# Design review: a nanobody against the chaperone FimC

The target was the chaperone protein FimC from Enterobacteriaceae.

Target sequence: MQSWTDTGDGKTRGPFIVTPPLFRLDAQKEQSLRISWTGAAVAEDRESLFYLNVRTIPATPKDDEEKNILKLIFKTRLKLFFRPKNLDGTPAEACKNLQFQRHGSAISITNNAAFYVVFDSLLLGSTPVPKADMVAPKSTVQIEIPSTAAARNVNWHCITDYGNASEKFEARSQ

Starting nanobody, numbered sequentially along the chain: QVQLVESGGGLVQVGGSLRLSCVVSGSIFSNYLVGWYRQAPGKRREMVADIFHDGGTIYAGSVKGRFTISRDNAKKTSYLQMNNVKPEDTGVYYCRLLSDDEYWGQGTQVTVSS

Computed backbone of the complex, before any changes:
Amino acid sequence: MQSWTDTGDGKTRGPFIVTPPLFRLDAQKEQSLRISWTGAAVAEDRESLFYLNVRTIPATPKDDEEKNILKLIFKTRLKLFFRPKNLDGTPAEACKNLQFQRHGSAISITNNAAFYVVFDSLLLGSTPVPKADMVAPKSTVQIEIPSTAAARNVNWHCITDYGNASEKFEARSQ
Amino acid sequence: QVQLVESGGGLVQVGGSLRLSCVVSGSIFSNYLVGWYRQAPGKRREMVADIFHDGGTIYAGSVKGRFTISRDNAKKTSYLQMNNVKPEDTGVYYCRLLSDDEYWGQGTQVTVSS
């Protein structure tokens, strides 16, 4: 098993050291990973998103066996949020205070807060918006919506810091 | 005991090049992240570049495209190639090793003159 972090482009290394960086994990065994910030500069006024990667390293077969073996590489990729101390507000307030604006076949979602907002669900009336994933701090995303979704009321739940769904929030899109 | 010795500092003209070296003894060098930091007079020490054990790199925005960090695990050495230097690159440059433990070198002075 091999572990590292990246910035989300799959290429740029994140500012964390993961120990151990390389390890053997047998069936039904456990390995703890320590993730430590290197001290490299990260935004101080908002959360930053990185990714933790853990992948299998195939065993090297003996020479005669290499010719006929399919090697499988599995990679696990988890969101890793860096949250500076003393950010204004809370993640729950960031979820509650999202702003929605409709533009024909699209909806814009604005997050003015310093925290990522990750959706558990987002609906226009009764119509799900399944492509909504998250809204970065101090950012707006635009998402295409079905042309049949005429409702202006929006309801949503976020994923909390504990991994569960938040309470339901409602608003009327502009 | 782990020791880090920086060398290659000195006077360099604006737009010039300089190569810093950090030689490490007393550790399993290949297991460590190697970093270069710098400190100008009256300023806090800041990260310049990091190179991970597998060769992955991070650069400060102010040096990206101008500086290149590298490592030679066989020689237990890290290099910082500084190209197109600017007056703001003046300072003491420190080598850092990081894993579960952390070590610093004593630093080497770089002075950029016009």

Nothing was measured in the lab: every structure was computed, and every effect was judged from the predicted interface.

## 1. p.Phe52Glu + p.Ile58Gln

Introduced into the starting nanobody, the first reference, p.Phe52Glu + p.Ile58Gln impaired predicted binding. In CDR2, Phe52 had packed against target Arg13 and Phe16, and Ile58 against target Arg13 and Pro15. The mutant could not be placed with confidence. Polar side chains probably suited this patch poorly, even with an arginine available to pair with glutamate.

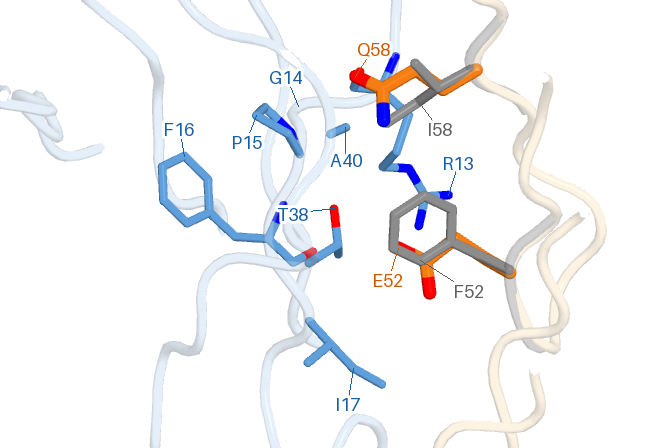
p.Phe52Glu + p.Ile58Gln overlaid on the reference pose, with old side chains gray, new ones orange and target residues, including Arg13, Pro15 and Phe16, blue. Dashes in these pictures mark polar contacts in a single prediction; a bond that most other predictions lack is treated as absent in the text.

## 2. p.Asn31Leu + p.Ser99Gly

For p.Asn31Leu + p.Ser99Gly, the computed binding outlook was positive. In CDR1, Asn31 had lacked a steady contact, whereas leucine grazed target Pro21. In CDR3, Gly99 kept serine's light touch on target Ile17 and added one on Thr19. Framework Tyr37 also gained a hydrogen bond to the target's Thr38 backbone, suggesting a small shift in fit. This mutant became the reference.

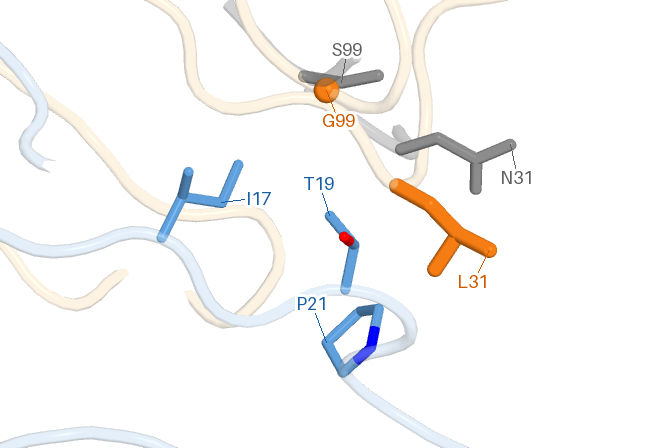
p.Asn31Leu + p.Ser99Gly with target Ile17, Thr19 and Pro21.

## 3. p.Leu33Tyr + p.Gly56Ser + p.Arg96His

Set against the reference, p.Leu33Tyr + p.Gly56Ser + p.Arg96His was far inferior in predicted binding. Binder Leu33 had brushed target Ile17 and Thr38, Gly56 had grazed target Arg13, and CDR3 Arg96 had hydrogen-bonded to the target's Thr38 backbone. No reliable pose emerged. Tyrosine may have crowded the interface, or histidine fallen short of the backbone, but their effects could not be separated.

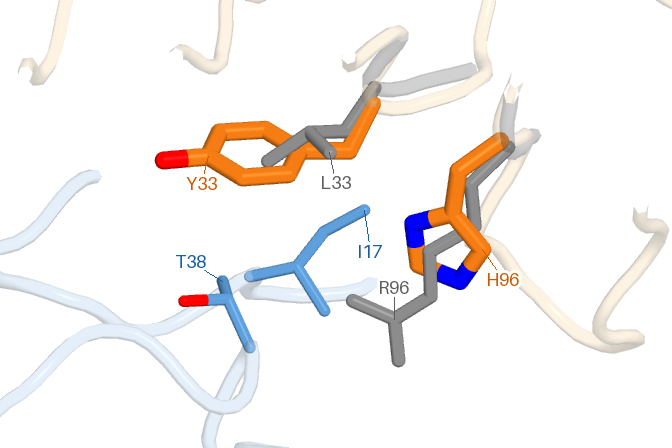
p.Leu33Tyr + p.Arg96His overlaid on the reference pose beside target Ile17 and Thr38.

## 4. p.Leu33Val + p.Thr57Met

The modelled effect of p.Leu33Val + p.Thr57Met on binding was strongly negative. Both original residues had made only glancing contacts, CDR1 Leu33 with target Ile17 and Thr38, and CDR2 Thr57 with target Arg13. The mutant's placement was uncertain, and such light contacts did not explain so large a loss.

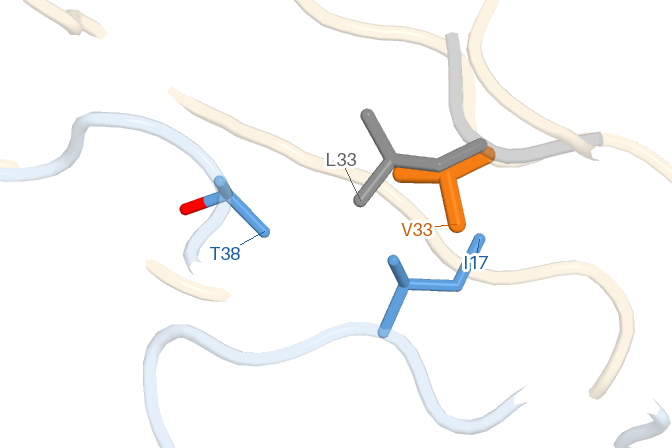
p.Leu33Val with target Ile17 and Thr38.

## 5. p.Asp54Asn + p.Gly56Gln + p.Arg96Tyr

Introducing p.Asp54Asn + p.Gly56Gln + p.Arg96Tyr severely impaired predicted binding. CDR2 Asp54 had formed a salt bridge with target Arg13, which binder Gly56 also grazed, while binder Arg96 had bonded to the target's Thr38 backbone. The complex was no longer modelled confidently. Neutralizing the aspartate and removing arginine's long, flexible hydrogen-bond donor were both plausible causes.

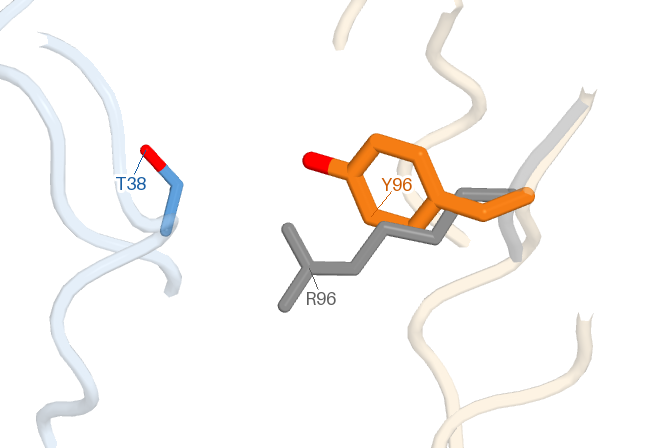
p.Arg96Tyr overlaid on the reference pose beside target Thr38.

## 6. p.Gly56Pro

The computed binding outlook for p.Gly56Pro was strongly positive. Where glycine had only skimmed target Arg13, proline packed against it. Binder Ile58 gave up its own packing on that arginine, and binder Asp100 gained a backbone hydrogen bond to target Arg34. The proline ring probably offered a nonpolar surface to the arginine's long side chain while stiffening CDR2. The mutation was carried forward.

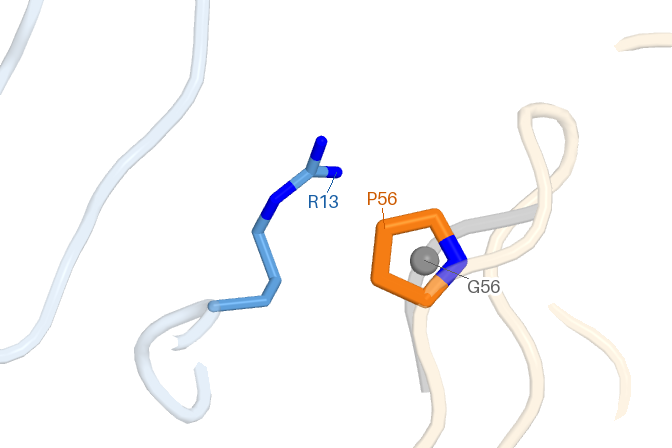
p.Gly56Pro with target Arg13.

## 7. p.Asp100Trp

Compared with the new reference, p.Asp100Trp was inferior in predicted binding. In CDR3, tryptophan kept the backbone hydrogen bond to target Arg34 and lay against target Thr19 and Pro20, but aspartate's salt bridge to Arg34 was gone. In this background, the added packing apparently did not repay the lost charge pair.

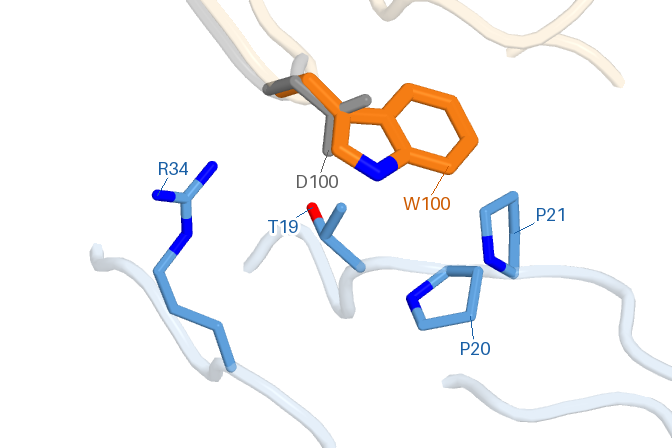
p.Asp100Trp with target Thr19, Pro20, Pro21 and Arg34.

## 8. p.Ile58Leu + p.Asp100Trp

The expected effect of p.Ile58Leu + p.Asp100Trp on binding was strongly negative. Binder Ile58 had rested on target Pro15, and Asp100 had held target Arg34 through a salt bridge and a backbone hydrogen bond. No dependable pose was found. Since tryptophan alone had cost less, leucine's different branching seemed to add a penalty in these surroundings.

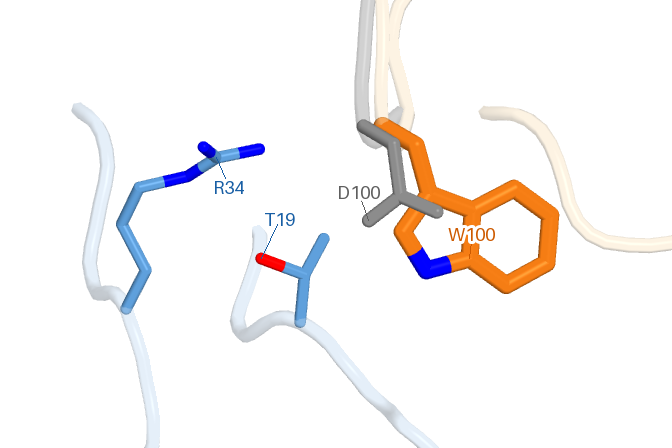
p.Asp100Trp overlaid on the reference pose beside target Thr19 and Arg34.

## 9. p.Leu31Asn

Introduced into the reference, p.Leu31Asn impaired predicted binding. Restoring the original asparagine removed the light contact with target Pro21 and left no steady replacement. This isolated a benefit of binder Leu31, perhaps because a nonpolar side chain better matched the proline ring.

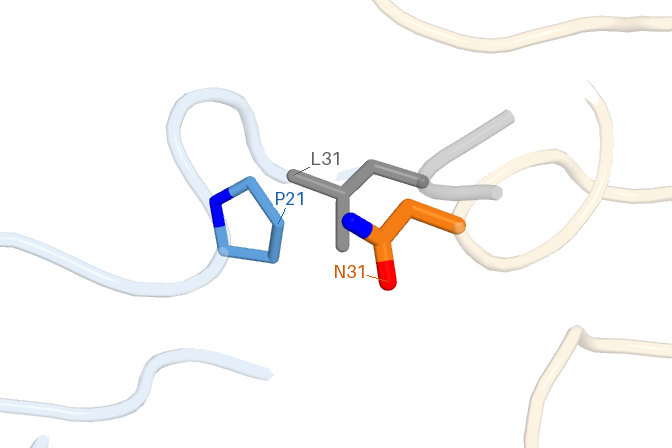
p.Leu31Asn with target Pro21.

## 10. p.Phe52Met + p.Asp54Asn + p.Asp100Arg

For p.Phe52Met + p.Asp54Asn + p.Asp100Arg, the modelled binding outlook was strongly negative. The binder lost the aromatic ring that had lain against target Arg13 and Phe16, along with the acids that had paired with target Arg13 and Arg34. It could not be positioned reliably. Repulsion between the new arginine and target Arg34 may have added to these losses.

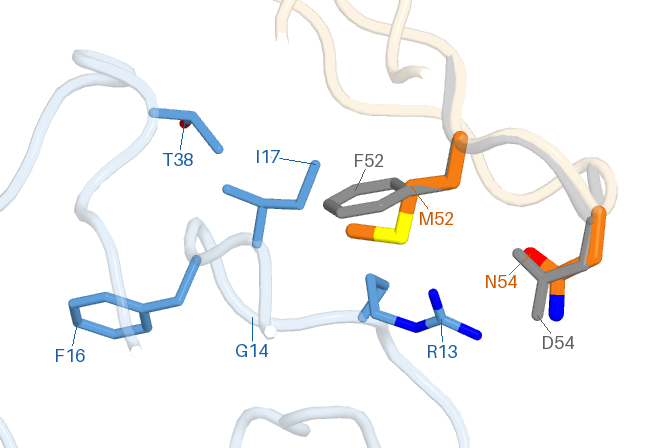
p.Phe52Met + p.Asp54Asn overlaid on the reference pose beside target Arg13, Phe16 and Ile17.

## 11. p.Leu31Asn + p.Asp100Trp

Against the reference, p.Leu31Asn + p.Asp100Trp was far inferior in computed binding. Binder Asn31 now packed against target Pro21, which leucine had only grazed, and binder Leu33 against target Thr38. Trp100 lay on target Thr19 and Arg34, keeping the backbone hydrogen bond without the salt bridge. The contacts did not explain the size of the drop, although each mutation had also been unfavorable alone.

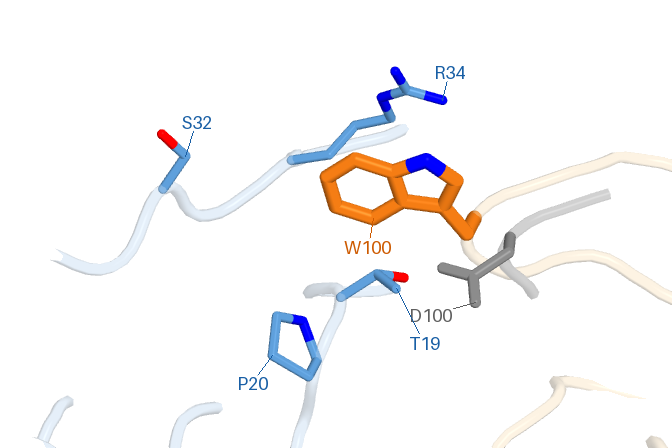
p.Asp100Trp with target Thr19, Pro20, Ser32 and Arg34.

## 12. p.Leu33Asn + p.Phe52Leu + p.Gly99Arg

The predicted effect of p.Leu33Asn + p.Phe52Leu + p.Gly99Arg on binding was strongly negative. In the reference, Leu33 had brushed target Ile17 and Thr38, Phe52 had packed against target Arg13 and Phe16, and Gly99 had made a backbone hydrogen bond to target Arg34. The mutant's pose was unresolved. Lost nonpolar surface, or a bulky positive residue near target Arg34, could have been responsible.

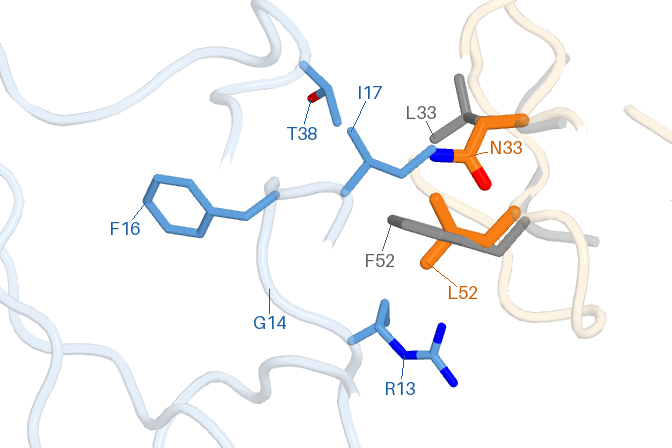
p.Leu33Asn + p.Phe52Leu overlaid on the reference pose beside target Arg13, Phe16, Ile17 and Thr38.

## 13. p.Asp50Gly + p.Ile58Leu + p.Asp100Trp

Introduced together, p.Asp50Gly + p.Ile58Leu + p.Asp100Trp improved predicted binding. CDR2 Asp50 had skimmed target Thr38 and Ala40, while glycine made no steady contact. Binder Leu58 packed against target Thr38, whereas isoleucine had rested on Pro15. Trp100 traded the salt bridge for packing on target Thr19 and kept the backbone bond to target Arg34. Binder Leu33 and Met47 also settled against target Thr38, with Met47 reaching Gly39 as well.

Only p.Asp50Gly distinguished this mutant from mutant 8, so it accounted for the reversal in that background. Removing the carboxylate plausibly let nonpolar side chains close around target Thr38. All three mutations entered the reference.

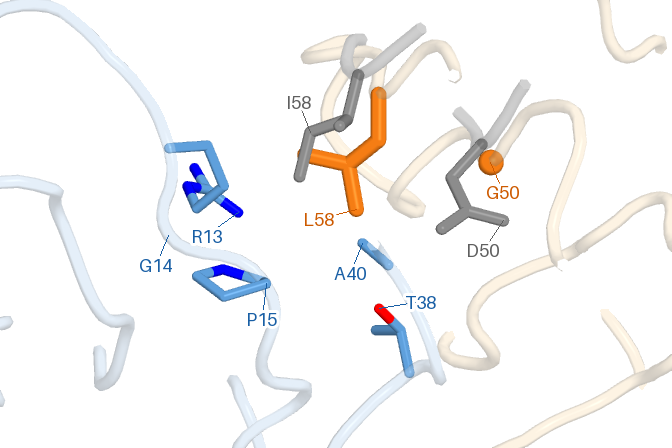
p.Asp50Gly + p.Ile58Leu with target Pro15, Thr38 and Ala40.

## 14. p.Gly99Ala

The computed binding outlook for p.Gly99Ala was negative. Alanine grazed target Thr19 just as glycine had, but contacts shifted elsewhere. Binder Tyr32, Leu98 and Trp100 gained packing on target Thr19, Thr38 and Arg34, respectively. Binder Leu31 lost its packing on target Pro21, and target Thr38 lost both the packing from Leu33 and the hydrogen bond from Arg96. The added methyl group may have altered the CDR3 backbone enough to reseat the binder.

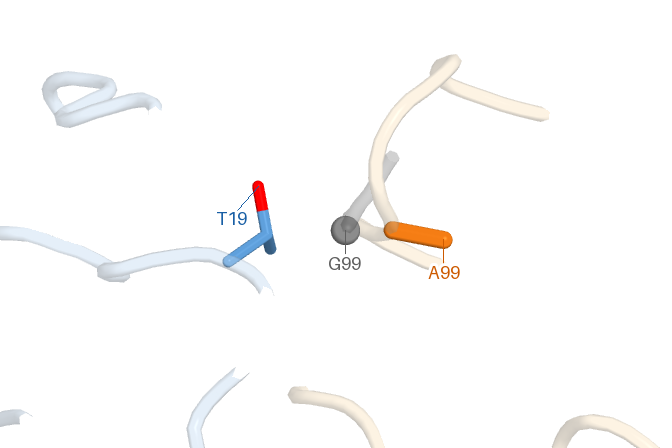
p.Gly99Ala with target Thr19.

## 15. p.Pro56Ser + p.Leu58Arg + p.Trp100Tyr

Set beside the reference, p.Pro56Ser + p.Leu58Arg + p.Trp100Tyr was far inferior in predicted binding. The replaced residues had packed against target Arg13, Thr38 and Thr19, respectively, and no trustworthy pose remained. A looser CDR2 or a charge among the nonpolar groups around target Thr38 might have contributed, though no single mutation could be blamed.

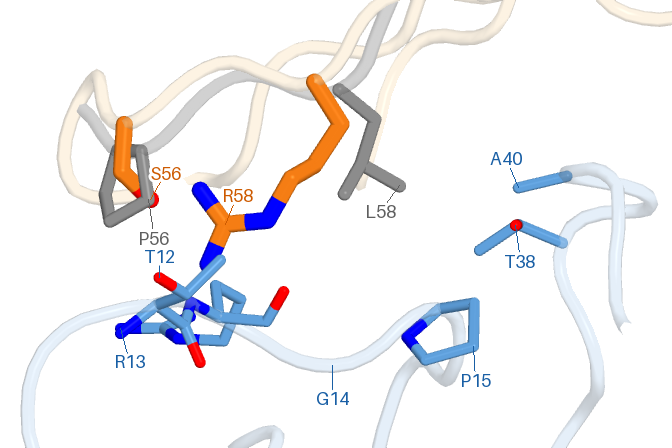
p.Pro56Ser + p.Leu58Arg overlaid on the reference pose beside target Arg13, Pro15 and Thr38.

## 16. p.Leu58Gln + p.Leu98Tyr

The modelled effect of p.Leu58Gln + p.Leu98Tyr on binding was strongly negative. Binder Leu58 had lain against target Thr38, and CDR3 Leu98 against target Ile17 and Ser36. The mutant had no convincing placement. Glutamine's polarity, tyrosine's bulk or both may have disrupted this packing.

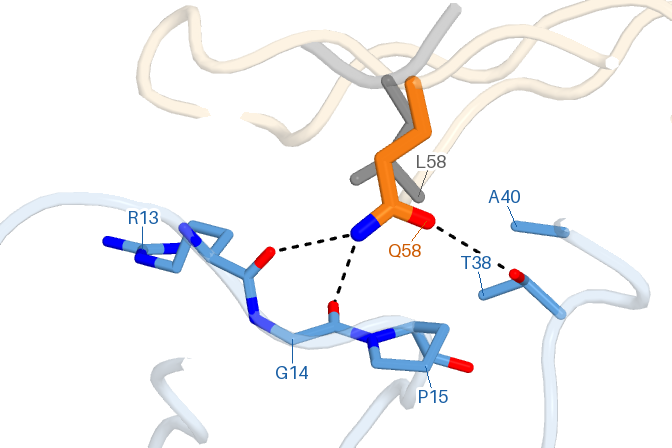
p.Leu58Gln with target Pro15, Thr38 and Ala40.

## 17. p.Asp54Val

Introduced into the reference, p.Asp54Val impaired predicted binding. The salt bridge to target Arg13 gave way to a faint contact, and new packing of binder Trp100 on target Arg34 did not compensate. This suggested that the negative charge mattered, consistent with both mutants that had carried asparagine here.

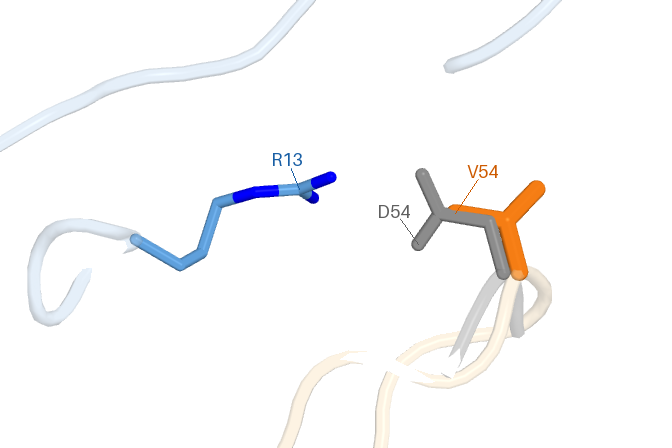
p.Asp54Val with target Arg13.

## The final design and what FimC favored

Mutant 13 was the best design, with a confidently modelled interface and far better predicted binding than the start. It carried p.Asn31Leu + p.Asp50Gly + p.Gly56Pro + p.Ile58Leu + p.Ser99Gly + p.Asp100Trp.

Final sequence: QVQLVESGGGLVQVGGSLRLSCVVSGSIFSLYLVGWYRQAPGKRREMVAGIFHDGPTLYAGSVKGRFTISRDNAKKTSYLQMNNVKPEDTGVYYCRLLGWDEYWGQGTQVTVSS

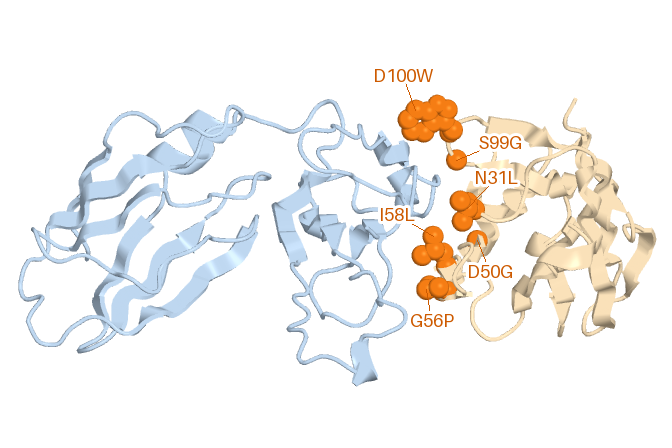
The whole final complex, with the target pale blue, the binder pale orange and side chains that differ from the start as orange spheres.

Around target Arg13, the predictions favored an acid at binder position 54, a proline at 56 and an aromatic Phe52, which also reached target Phe16 and Ile17. Around target Thr38, they favored nonpolar binder residues Leu33, Met47 and Leu58, with Tyr37 and Arg96 donating hydrogen bonds to the target backbone and Gly50 apparently making room. Elsewhere, binder Leu98 covered target Ile17 and Ser36, Leu31 and His53 met target Pro21, and Trp100 packed on target Thr19 while its backbone bonded to target Arg34.

The predictions argued against removing the binder's charge at 54, restoring asparagine at 31 or enlarging Gly99 even to alanine. Leu58 and Trp100 were favored only alongside Gly50; with Asp50 present, Ile58 and the salt-bridging Asp100 fared better. Polar residues at 58 and replacements at 33, 52, 96 and 98 also looked worth avoiding, although these appeared only in combined mutants and their individual costs remained unknown.